Biochemist: The target is (5-formylfuran-3-yl)methyl phosphate synthase from Pseudomonadota.

Target sequence: MIDNLKGRRPAFLASVTSAAEASLVLAGGAGVIDCKDPSAGALGALPEAVVREIVEAVSGRLPVSATVGDLPPQPSALVEAVEHMAATGVEIVKVGFFGDDDARPAISALGKAKLGRARLVAVLMADQAPDFDLIPHFAANGFAGVMLDTANKAAGRLPTVLPASELSKFVLLARKSGLMSGLAGSLRLEDIAPLASLGSDVLGFRGALCETGRSSKLDPARVAAVRLEINRVQTIETAREKSVA

Starting binder: NPYADRLMDMLAEYGISYEEALEAAKEILEEAEEELDEEDEEVQAFLEFAKALIKKLAKEIRRERQ

Folding the sequences together gives this model.
């Protein structure tokens, strides 16, 4: 489970496209390695062979997640996609829920999917009027977590797409349901502190780690900058939790 | 190391304390050296960058205290 490794909130989720990038962010102190193709949509799926290479390169040191693509909310298609991705050996399969279609039939079908040890994380799209009433349904169907991301990267960064009050509501609803909460969506270095203060379990990054944009190469300096700021806010959050106890 | 120089500029721009950055960088380096395959070229390159960064941060902290 994402929240079992390195312990402190928020975990640094780094999206990668190859085993080489996975090695870089692993050395850079990522807490979750996310297999996602930035050229194939908001939650683009990498080829399964590439995902297996990433799983082998990480070699159990961190949780590995993978997205299954920008798929319509069709129950049988989603189940097939998650079962295929789970077979690569990832710990987490991330499933996006796009648009306004009723997601409940797909959620129920996904709850019956044959995933072995893998767990599902649902991704709601902040720029598509996300339905937070789905959160209890994810929990009822065995999902391990729920994340916010953006479907259209031109819509802006997560904090400009949803106000802080809605982001806080999302985090609290996920916690109430016993789910891991994650925040992503074109996050920048300056977004880390405000978002961490909302108490999310995970913050997710791709573009902020890259030289010139989400489809370009990872930049070790940018990976380190994100990791350093994550460490700083983790220390603050740990101290805050202790003062309440 | 050009990545270490770039990171120093980013820390100043975003107001990240050099002392906080140094402690985090040491933690990152220690974990990587103990847990990762140092024969991996990406790991080796990152470790060299982290060591250079630690040296630059320590130097800047000493300069600021004078």
């Amino acid at each position: 489970m994402i929240d079992n490794l390195k312990g402190r909130r928020p975990a640094f989720l780094a999206s990668v496209t190859s085993a080489a990038e996975a090695s870089l962010v692993l050395a850079g102190g990522a807490g979750v390695i996310d297999c996602k193709d930035p050229s194939a949509g908001a939650l683009g799926a990498l080829p399964e062979a590439v995902v297996r290479e990433i799983v082998e390169a990480v070699s159990g040191r961190l949780p590995v997640s993978a997205t299954v693509g920008d798929l319509p909310p069709q129950p049988s298609a989603l189940v097939e996609a998650v079962e295929h991705m789970a077979a690569t050996g990832v710990e987490i399969v991330k499933v996006g829920f796009f648009g306004d279609d009723d997601a409940r039939p797909a959620i129920s079908a996904l709850g019956k999917a044959k995933l072995g040890r893998a767990r599902l994380v649902a991704v709601l799209m902040a720029d598509q009027a996300p339905d937070f009433d789905l959160i209890p349904h994810f929990a009822a169907n065995g999902f391990a977590g729920v994340m916010l991301d953006t479907a259209n990267k031109a819509a802006g960064r997560l904090p400009t797409v949803l106000p802080a009050s809605e982001l806080s509501k999302f985090v609290l609803l996920a916690r109430k349901s016993g789910l891991m909460s994650g925040l992503a969506g074109s996050l920048r270095l300056e977004d880390i502190a405000p978002l961490a203060s909302l108490g999310s379990d995970v913050l997710g990054f791709r573009g902020a780690l890259c030289e010139t944009g989400r489809s370009s190469k990872l930049d070790p300096a940018r990976v380190a900058a994100v990791r350093l700021e994550i460490n700083r806010v983790q220390t603050i959050e740990t101290a805050r939790e202790k003062s309440v106890a | 190391n050009p990545y270490a120089d770039r990171l120093m500029d980013m820390l100043a721009e975003y107001g990240i304390s050099y002392e906080e950055a140094l402690e985090a960088a040491k933690e990152i380096l220690e974990e990587a050296e103990e847990e990762l395959d140092e024969e991996d070229e990406e790991v080796q390159a990152f470790l060299e960058f982290a060591k250079a960064l630690i040296k630059k941060l320590a130097k800047e902290i000493r300069r600021e205290r004078q």

Structural biologist: All the structures and binding effects here come from computation, not experiment.

Biochemist: The first design makes p.Tyr3Met and p.Arg6Pro in the binder's first helix. Tyr3 rests against target Pro220 and Ala221, while Arg6 touches Ala221 and forms a salt bridge with target Asp219. What happens?

Structural biologist: Predicted affinity decreases sharply, and no reliable complex emerges. Proline cannot form that salt bridge and may disrupt the helix, though losing the aromatic ring could also matter. The starting binder remains the reference, our best design so far.

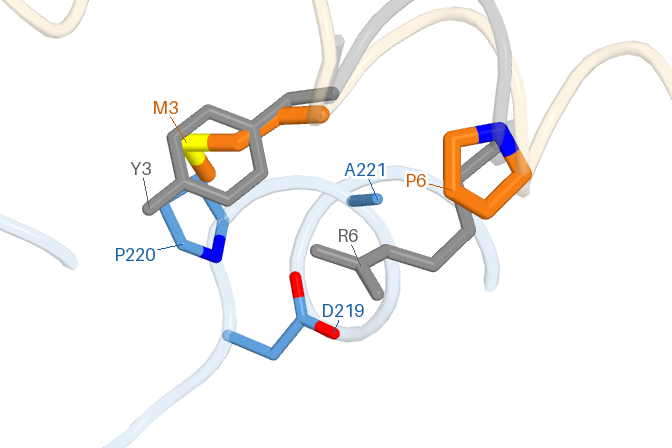
The change p.Tyr3Met with p.Arg6Pro is overlaid on the reference pose near target Asp219, Pro220 and Ala221, with old side chains gray, new ones orange and target residues blue. These views use one predicted model apiece and draw its polar contacts as dashes; the text follows the consensus of the predictions, so the two can differ.

Biochemist: What about p.Arg6Asn with p.Leu11Val? Binder Leu11, in the same helix, only grazes target Leu228.

Structural biologist: There is a large decrease in predicted affinity, with no dependable placement of the binder. Neutral asparagine gives up the charge pairing with target Asp219, and valine suits helices less well than leucine. Either could be responsible.

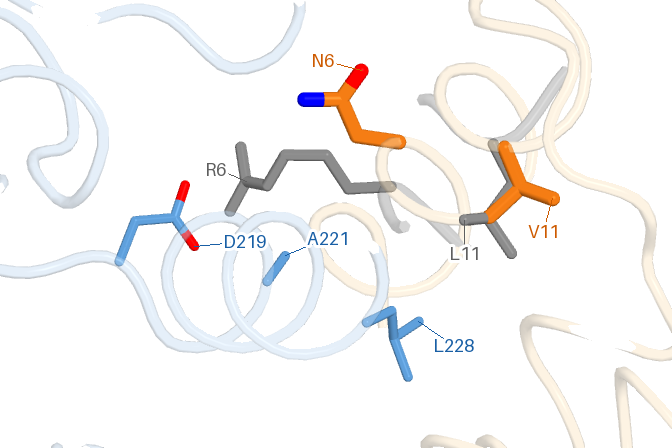
Here p.Arg6Asn and p.Leu11Val are overlaid on the reference pose beside target Asp219, Ala221 and Leu228.

Biochemist: Suppose p.Leu11Ala accompanies p.Glu27Arg. Glu27, in the binder's second helix, forms a salt bridge with target Arg8.

Structural biologist: Predicted affinity decreases steeply, and the binding arrangement is uncertain. Arginine would face a like charge, while alanine might leave a cavity within the binder.

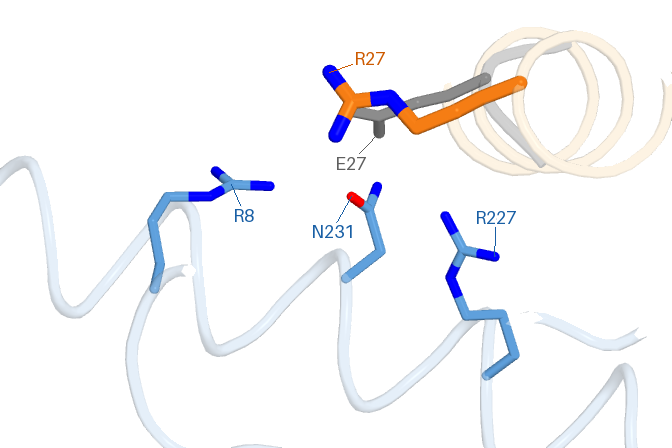
The change p.Glu27Arg is shown with target Arg8, Arg227 and Asn231.

Biochemist: And p.Glu27Lys alone, at that same salt bridge?

Structural biologist: Predicted affinity is essentially unchanged, so the reference stays. Lys27 sits near target Arg8 and Arg227 despite their like charges. The bridge seems dispensable, which casts suspicion on p.Leu11Ala in the previous design, although lysine and arginine need not behave identically.

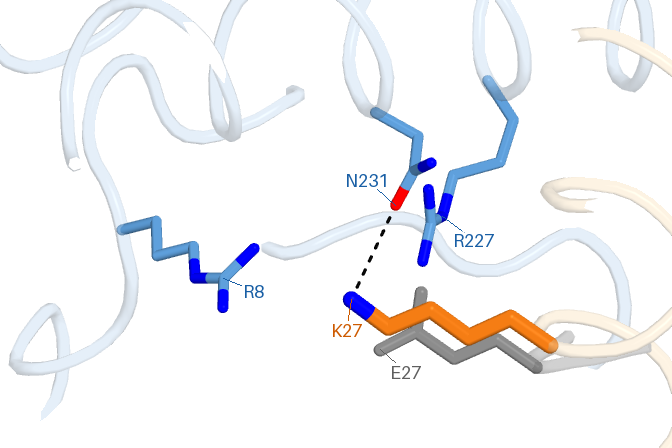
The change p.Glu27Lys appears beside target Arg8, Arg227 and Asn231.

Biochemist: How do p.Leu7Tyr and p.Tyr14Arg fare? In the binder's first helix, Leu7 touches target Ala225, and Tyr14 lies against target Leu189 and Glu190.

Structural biologist: Predicted affinity increases, and this becomes the reference. Tyr7 spreads over target Ala221, Ala224 and Ala225. Arg14 keeps the Leu189 contact and pairs with target Glu229, though it also approaches positively charged Arg232. That target arginine now forms a salt bridge with binder Glu20, and binder Ile16 meets target Leu228. Small alanines plausibly leave room for a broad ring, but the new charge pairs could equally explain the gain.

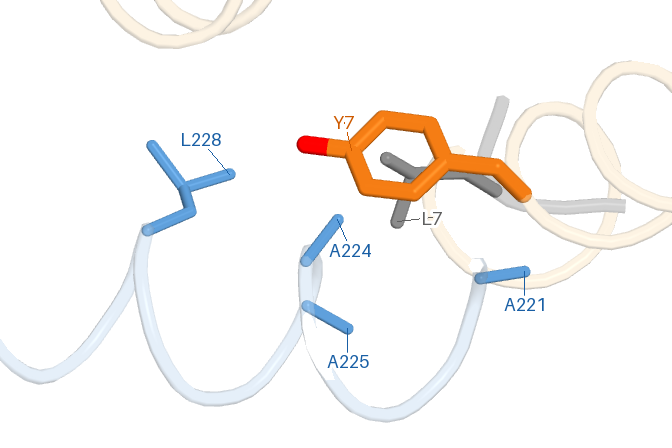
The change p.Leu7Tyr is drawn with target Ala221, Ala224, Ala225 and Leu228.

Biochemist: Now take p.Leu11Asn with p.Phe49Gln. Phe49, in the binder's third helix, covers target Pro220, Ala221 and Ala224.

Structural biologist: Predicted affinity decreases greatly, with no trustworthy model of the complex. Both changes replace hydrophobic side chains with amides, which would be costly to bury without hydrogen-bond partners.

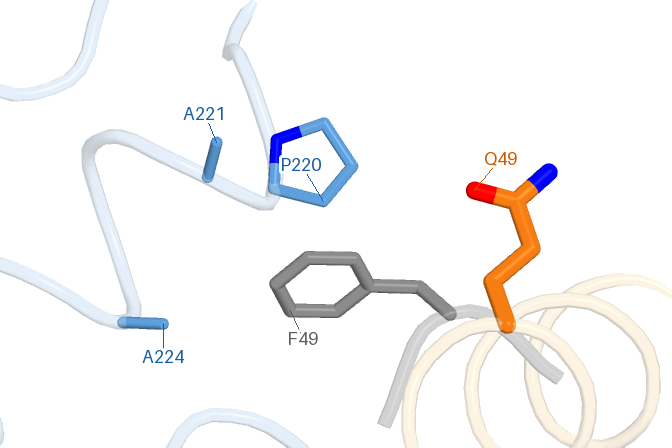
Here p.Phe49Gln is overlaid on the reference pose at target Pro220, Ala221 and Ala224.

Biochemist: What does p.Glu42Leu do? Binder Glu42, early in the third helix, lies against target Ala20 and Ser23.

Structural biologist: It brings a large decrease in predicted affinity. Leu42 keeps Ala20 but trades Ser23 for target Leu24. Farther away, binder Arg6 and Tyr7 lose their packing with target Ala221, and binder Met10 leaves target Ala225, although other contacts form. Perhaps leucine pulls the binder into a poorer fit; its local contacts alone do not explain the loss.

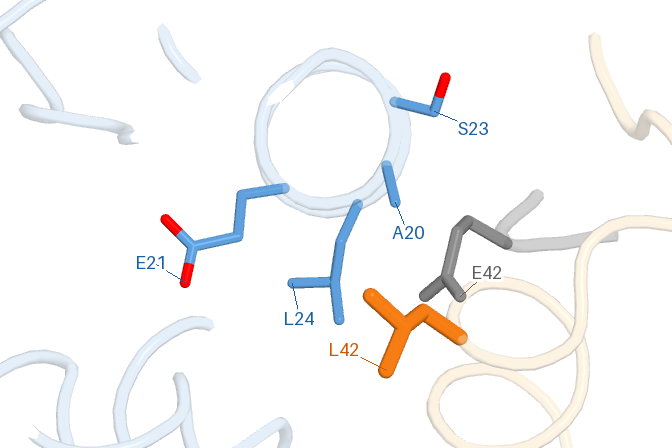
The change p.Glu42Leu is shown among target Ala20, Glu21, Ser23 and Leu24.

Biochemist: Consider p.Tyr7Ala with p.Asp40Pro. Binder Tyr7 covers the target's alanine patch, and Asp40, in a binder loop, hydrogen-bonds to target Ser23.

Structural biologist: Here predicted affinity decreases. Ala7 just brushes target Ala221, and Pro40 scarcely reaches Ser23. New contacts, including a hydrogen bond from binder Tyr3 to target Glu211, apparently fail to make up for the lost ring and loop hydrogen bond.

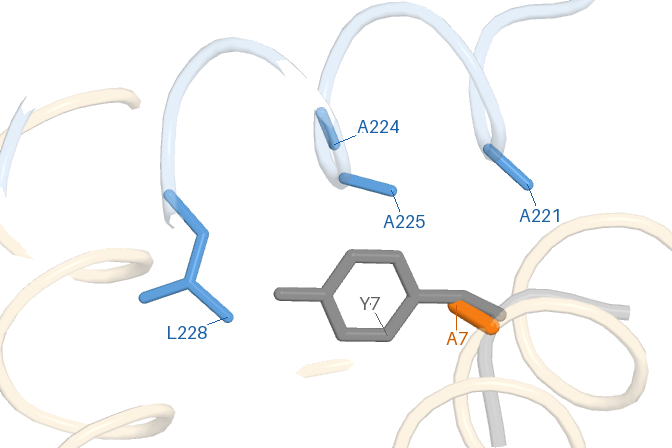
The change p.Tyr7Ala appears with target Ala221, Ala224, Ala225 and Leu228.

Biochemist: What comes of p.Arg14Asn with p.Phe49Leu? Binder Arg14 touches target Leu189 and pairs with Glu229, while binder Phe49 sits over the patch around target Pro220.

Structural biologist: Predicted affinity decreases substantially, and the binder docks differently. Asn14 hydrogen-bonds to the backbone of target Glu190, and Leu49 moves to target Ala224, Ala225 and Leu228. The salt bridge and the ring may both have helped hold the earlier orientation.

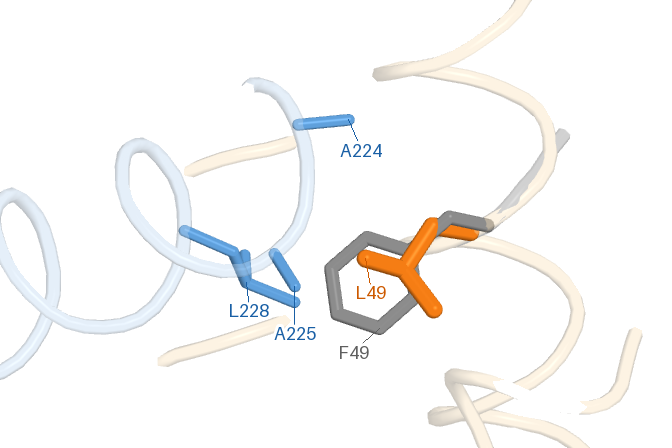
The change p.Phe49Leu is drawn near target Ala224, Ala225 and Leu228, with the old binder superimposed on the new pose.

Biochemist: And p.Tyr3Asn by itself? In the reference, binder Tyr3 leans on target Asp219 and Pro220.

Structural biologist: The decrease in predicted affinity is large. Asn3 retains only Pro220, and binder Arg6 loses its packing against target Asp219 and Ala221. The tyrosine probably both covers this surface and helps seat the neighboring arginine.

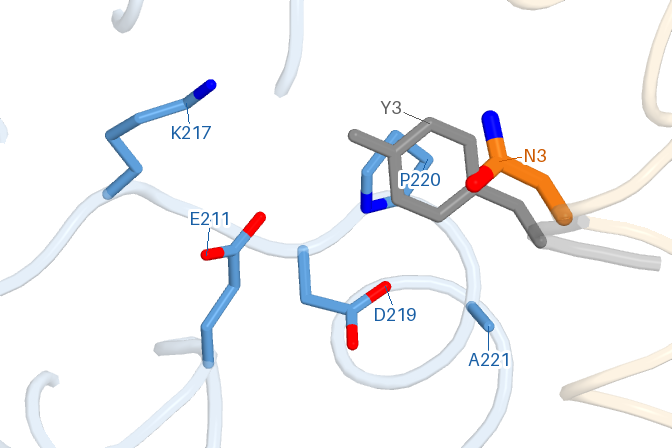
The change p.Tyr3Asn is shown near target Glu211, Asp219, Pro220 and Ala221.

Biochemist: Another design combines p.Arg14Gly, at the bridge to target Glu229, with p.Phe46Met. Phe46, in the binder's third helix, contacts target Ala27, Gly28 and Pro220.

Structural biologist: Predicted affinity decreases heavily, and no convincing bound arrangement appears. Glycine removes the charge and may loosen the helix, while flexible methionine may fit those small target residues less snugly than a flat ring. Their effects cannot be separated.

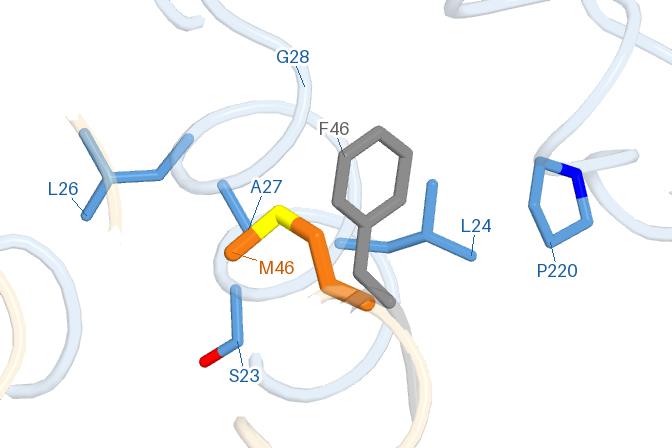
Here p.Phe46Met is overlaid on the reference pose near target Ala27, Gly28 and Pro220.

Biochemist: How about p.Tyr3Val with p.Ile16Gln? Binder Tyr3 contacts target Asp219 and Pro220, and Ile16, in the loop after the binder's first helix, touches target Leu228.

Structural biologist: Predicted affinity decreases by a wide margin, and the binder shifts. Val3 meets target Ala221 and Arg222, Gln16 hydrogen-bonds to target Arg232, and binder Arg6 loses its salt bridge to target Asp219. That fits a positioning role for Tyr3, though the glutamine may contribute.

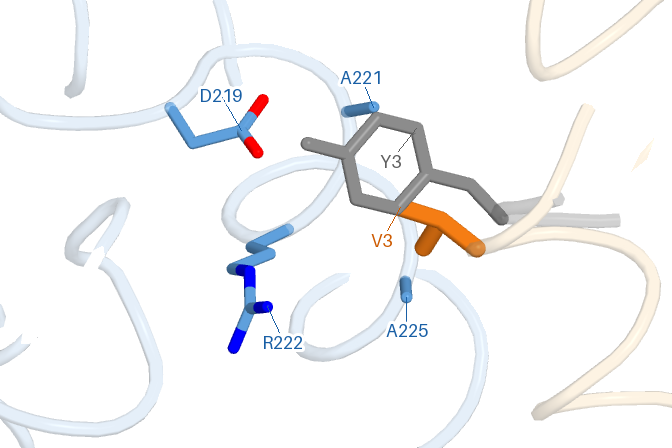
The change p.Tyr3Val appears near target Asp219, Ala221 and Arg222, with the old binder superimposed on the new pose.

Biochemist: What follows from p.Ile28Leu with p.Glu39Asp? Ile28, in the binder's second helix, lies against target Arg227. Binder Glu39 is a loop residue with no persistent target contact.

Structural biologist: This pair increases predicted affinity and becomes the reference. Leu28 keeps Arg227 and also reaches target Gly28, while Asp39 still has no lasting partner. Leucine's different branching may fit better and favor the helix, but an indirect effect of the aspartate remains possible.

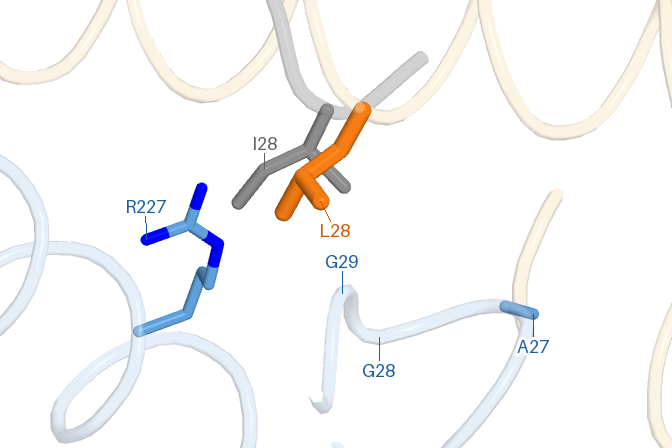
The change p.Ile28Leu is drawn with target Ala27, Gly28, Gly29 and Arg227.

Biochemist: Take p.Glu42Phe with p.Phe49Glu. Binder Glu42 adjoins target Ala20 and Ser23, and binder Phe49 covers target Pro220, Ala221 and Ala224.

Structural biologist: A steep decrease in predicted affinity follows, with no credible docking. Glutamate at 49 would bury a charge against a nonpolar surface, and a ring at 42 may disturb the fit, as leucine seemed to.

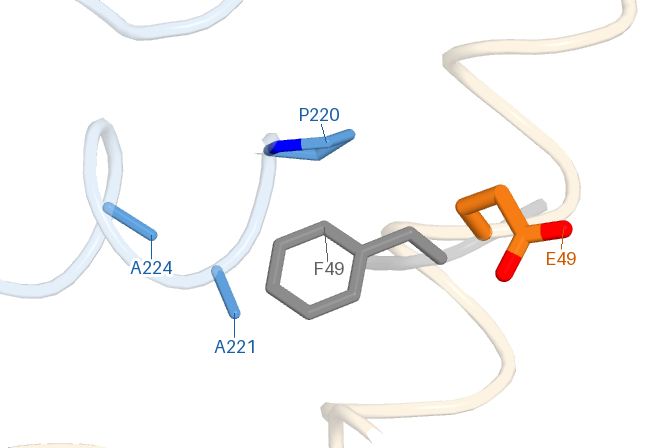
Here p.Phe49Glu is overlaid on the reference pose beside target Pro220, Ala221 and Ala224.

Biochemist: What if p.Tyr3Lys joins p.Phe49Ser? Both binder rings contact target Pro220, and Tyr3 in this reference also hydrogen-bonds to target Glu211.

Structural biologist: Predicted affinity decreases drastically, leaving the binder's position unresolved. Lysine might pair with nearby acidic groups, but neither it nor the small serine is likely to replace the aromatic cover over the proline.

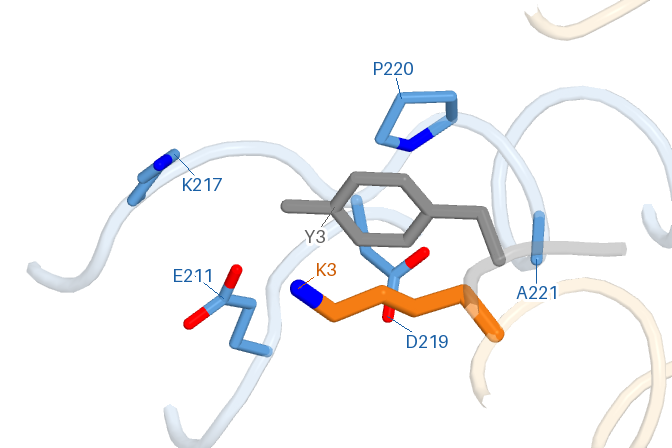
Here p.Tyr3Lys is overlaid on the reference pose near target Glu211, Asp219 and Pro220.

Biochemist: And p.Phe49Met alone, on that patch of target Pro220, Ala221 and Ala224?

Structural biologist: Predicted affinity shows a large decrease. Met49 keeps Pro220 and Ala221 but misses Ala224, and binder Glu35 loses a backbone hydrogen bond with target Arg61. Hydrophobicity alone seems insufficient here; the ring's breadth and rigidity probably matter.

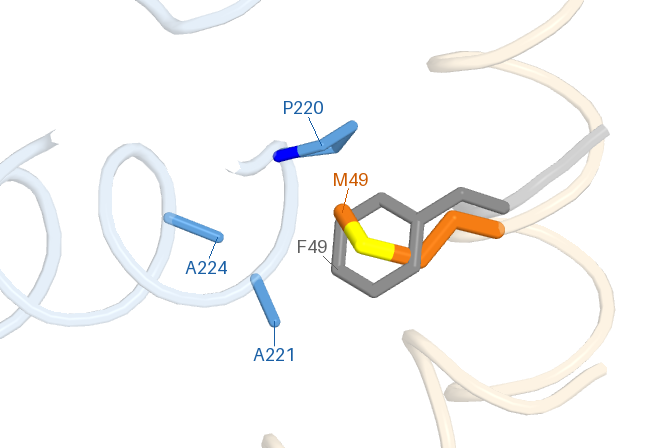
The change p.Phe49Met is shown with target Pro220, Ala221 and Ala224.

Biochemist: What about p.Tyr3Trp with p.Val43Tyr? Binder Tyr3 engages target Glu211, Asp219 and Pro220, while Val43, in the binder's third helix, skims target Ser23.

Structural biologist: Predicted affinity decreases severely, and the complex cannot be modelled with confidence. Tryptophan lacks the hydroxyl that can bond to Glu211, and either larger side chain could crowd its surroundings.

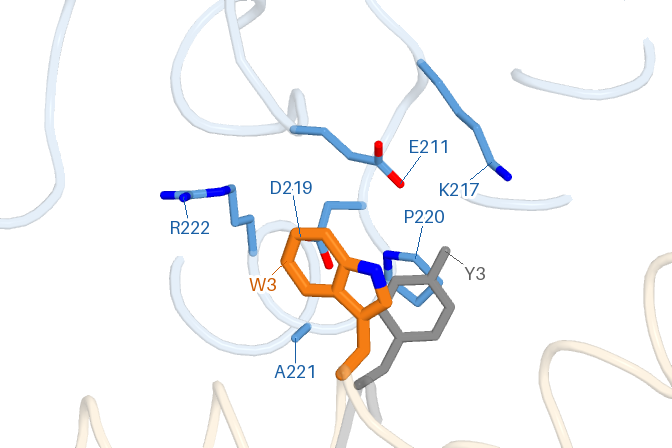
Here p.Tyr3Trp is overlaid on the reference pose near target Glu211, Asp219 and Pro220.

Biochemist: How does p.Leu47Met fare? Leu47, in the binder's third helix, makes no consistent contact with the target.

Structural biologist: Predicted affinity increases, making this the reference. Met47 has no regular target contact either, and binder Tyr7 loses touch with target Ala225. The contacts do not explain the gain, which might reflect packing within the binder.

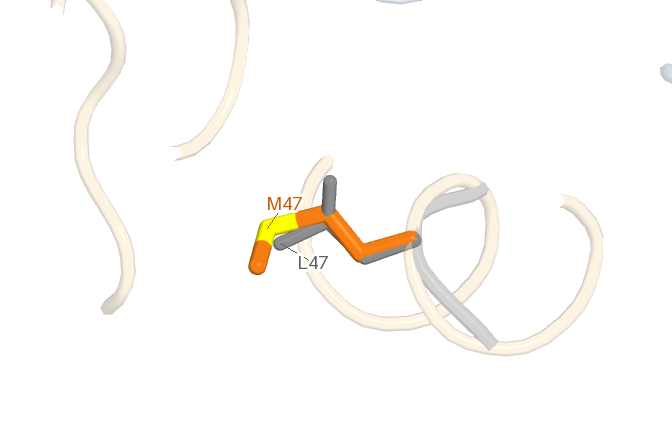
The change p.Leu47Met is shown, with no target residue close enough to draw.

Biochemist: Which design is best overall?

Structural biologist: That one, carrying p.Leu7Tyr, p.Tyr14Arg, p.Ile28Leu, p.Glu39Asp and p.Leu47Met. Its predicted affinity is far above the starting binder's, and its interface is modelled confidently.

Final binder: NPYADRYMDMLAERGISYEEALEAAKELLEEAEEELDEDDEEVQAFMEFAKALIKKLAKEIRRERQ

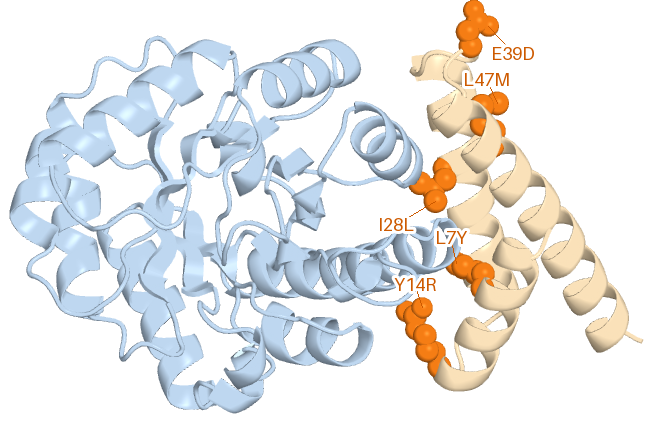
The whole final complex shows the target in pale blue, the binder in pale orange and the changed side chains as orange spheres.

Biochemist: So what does this target want from a binder?

Structural biologist: The predictions favor aromatic rings over the small side chains from target Pro220 to Ala224. Single changes make the strongest case for binder Tyr3 and Phe49, while support for Tyr7 and Phe46 comes from paired changes. Binder Met10, Ile16, Leu28 and Leu36 extend the nonpolar contact.

Around these, the favored design pairs binder Arg6, Arg14 and Glu20 with target Asp219, Glu229 and Arg232, respectively, and keeps binder Asp40 and Glu42 beside target Ser23. The charge at binder position 27 seems to matter little, whereas methionine at 47 is favored without touching the target.

The predictions argue against replacing the rings with small, polar or flexible side chains, and against a bulky hydrophobic residue at binder position 42. They also suggest keeping binder Leu11, though it only ever changes alongside another residue.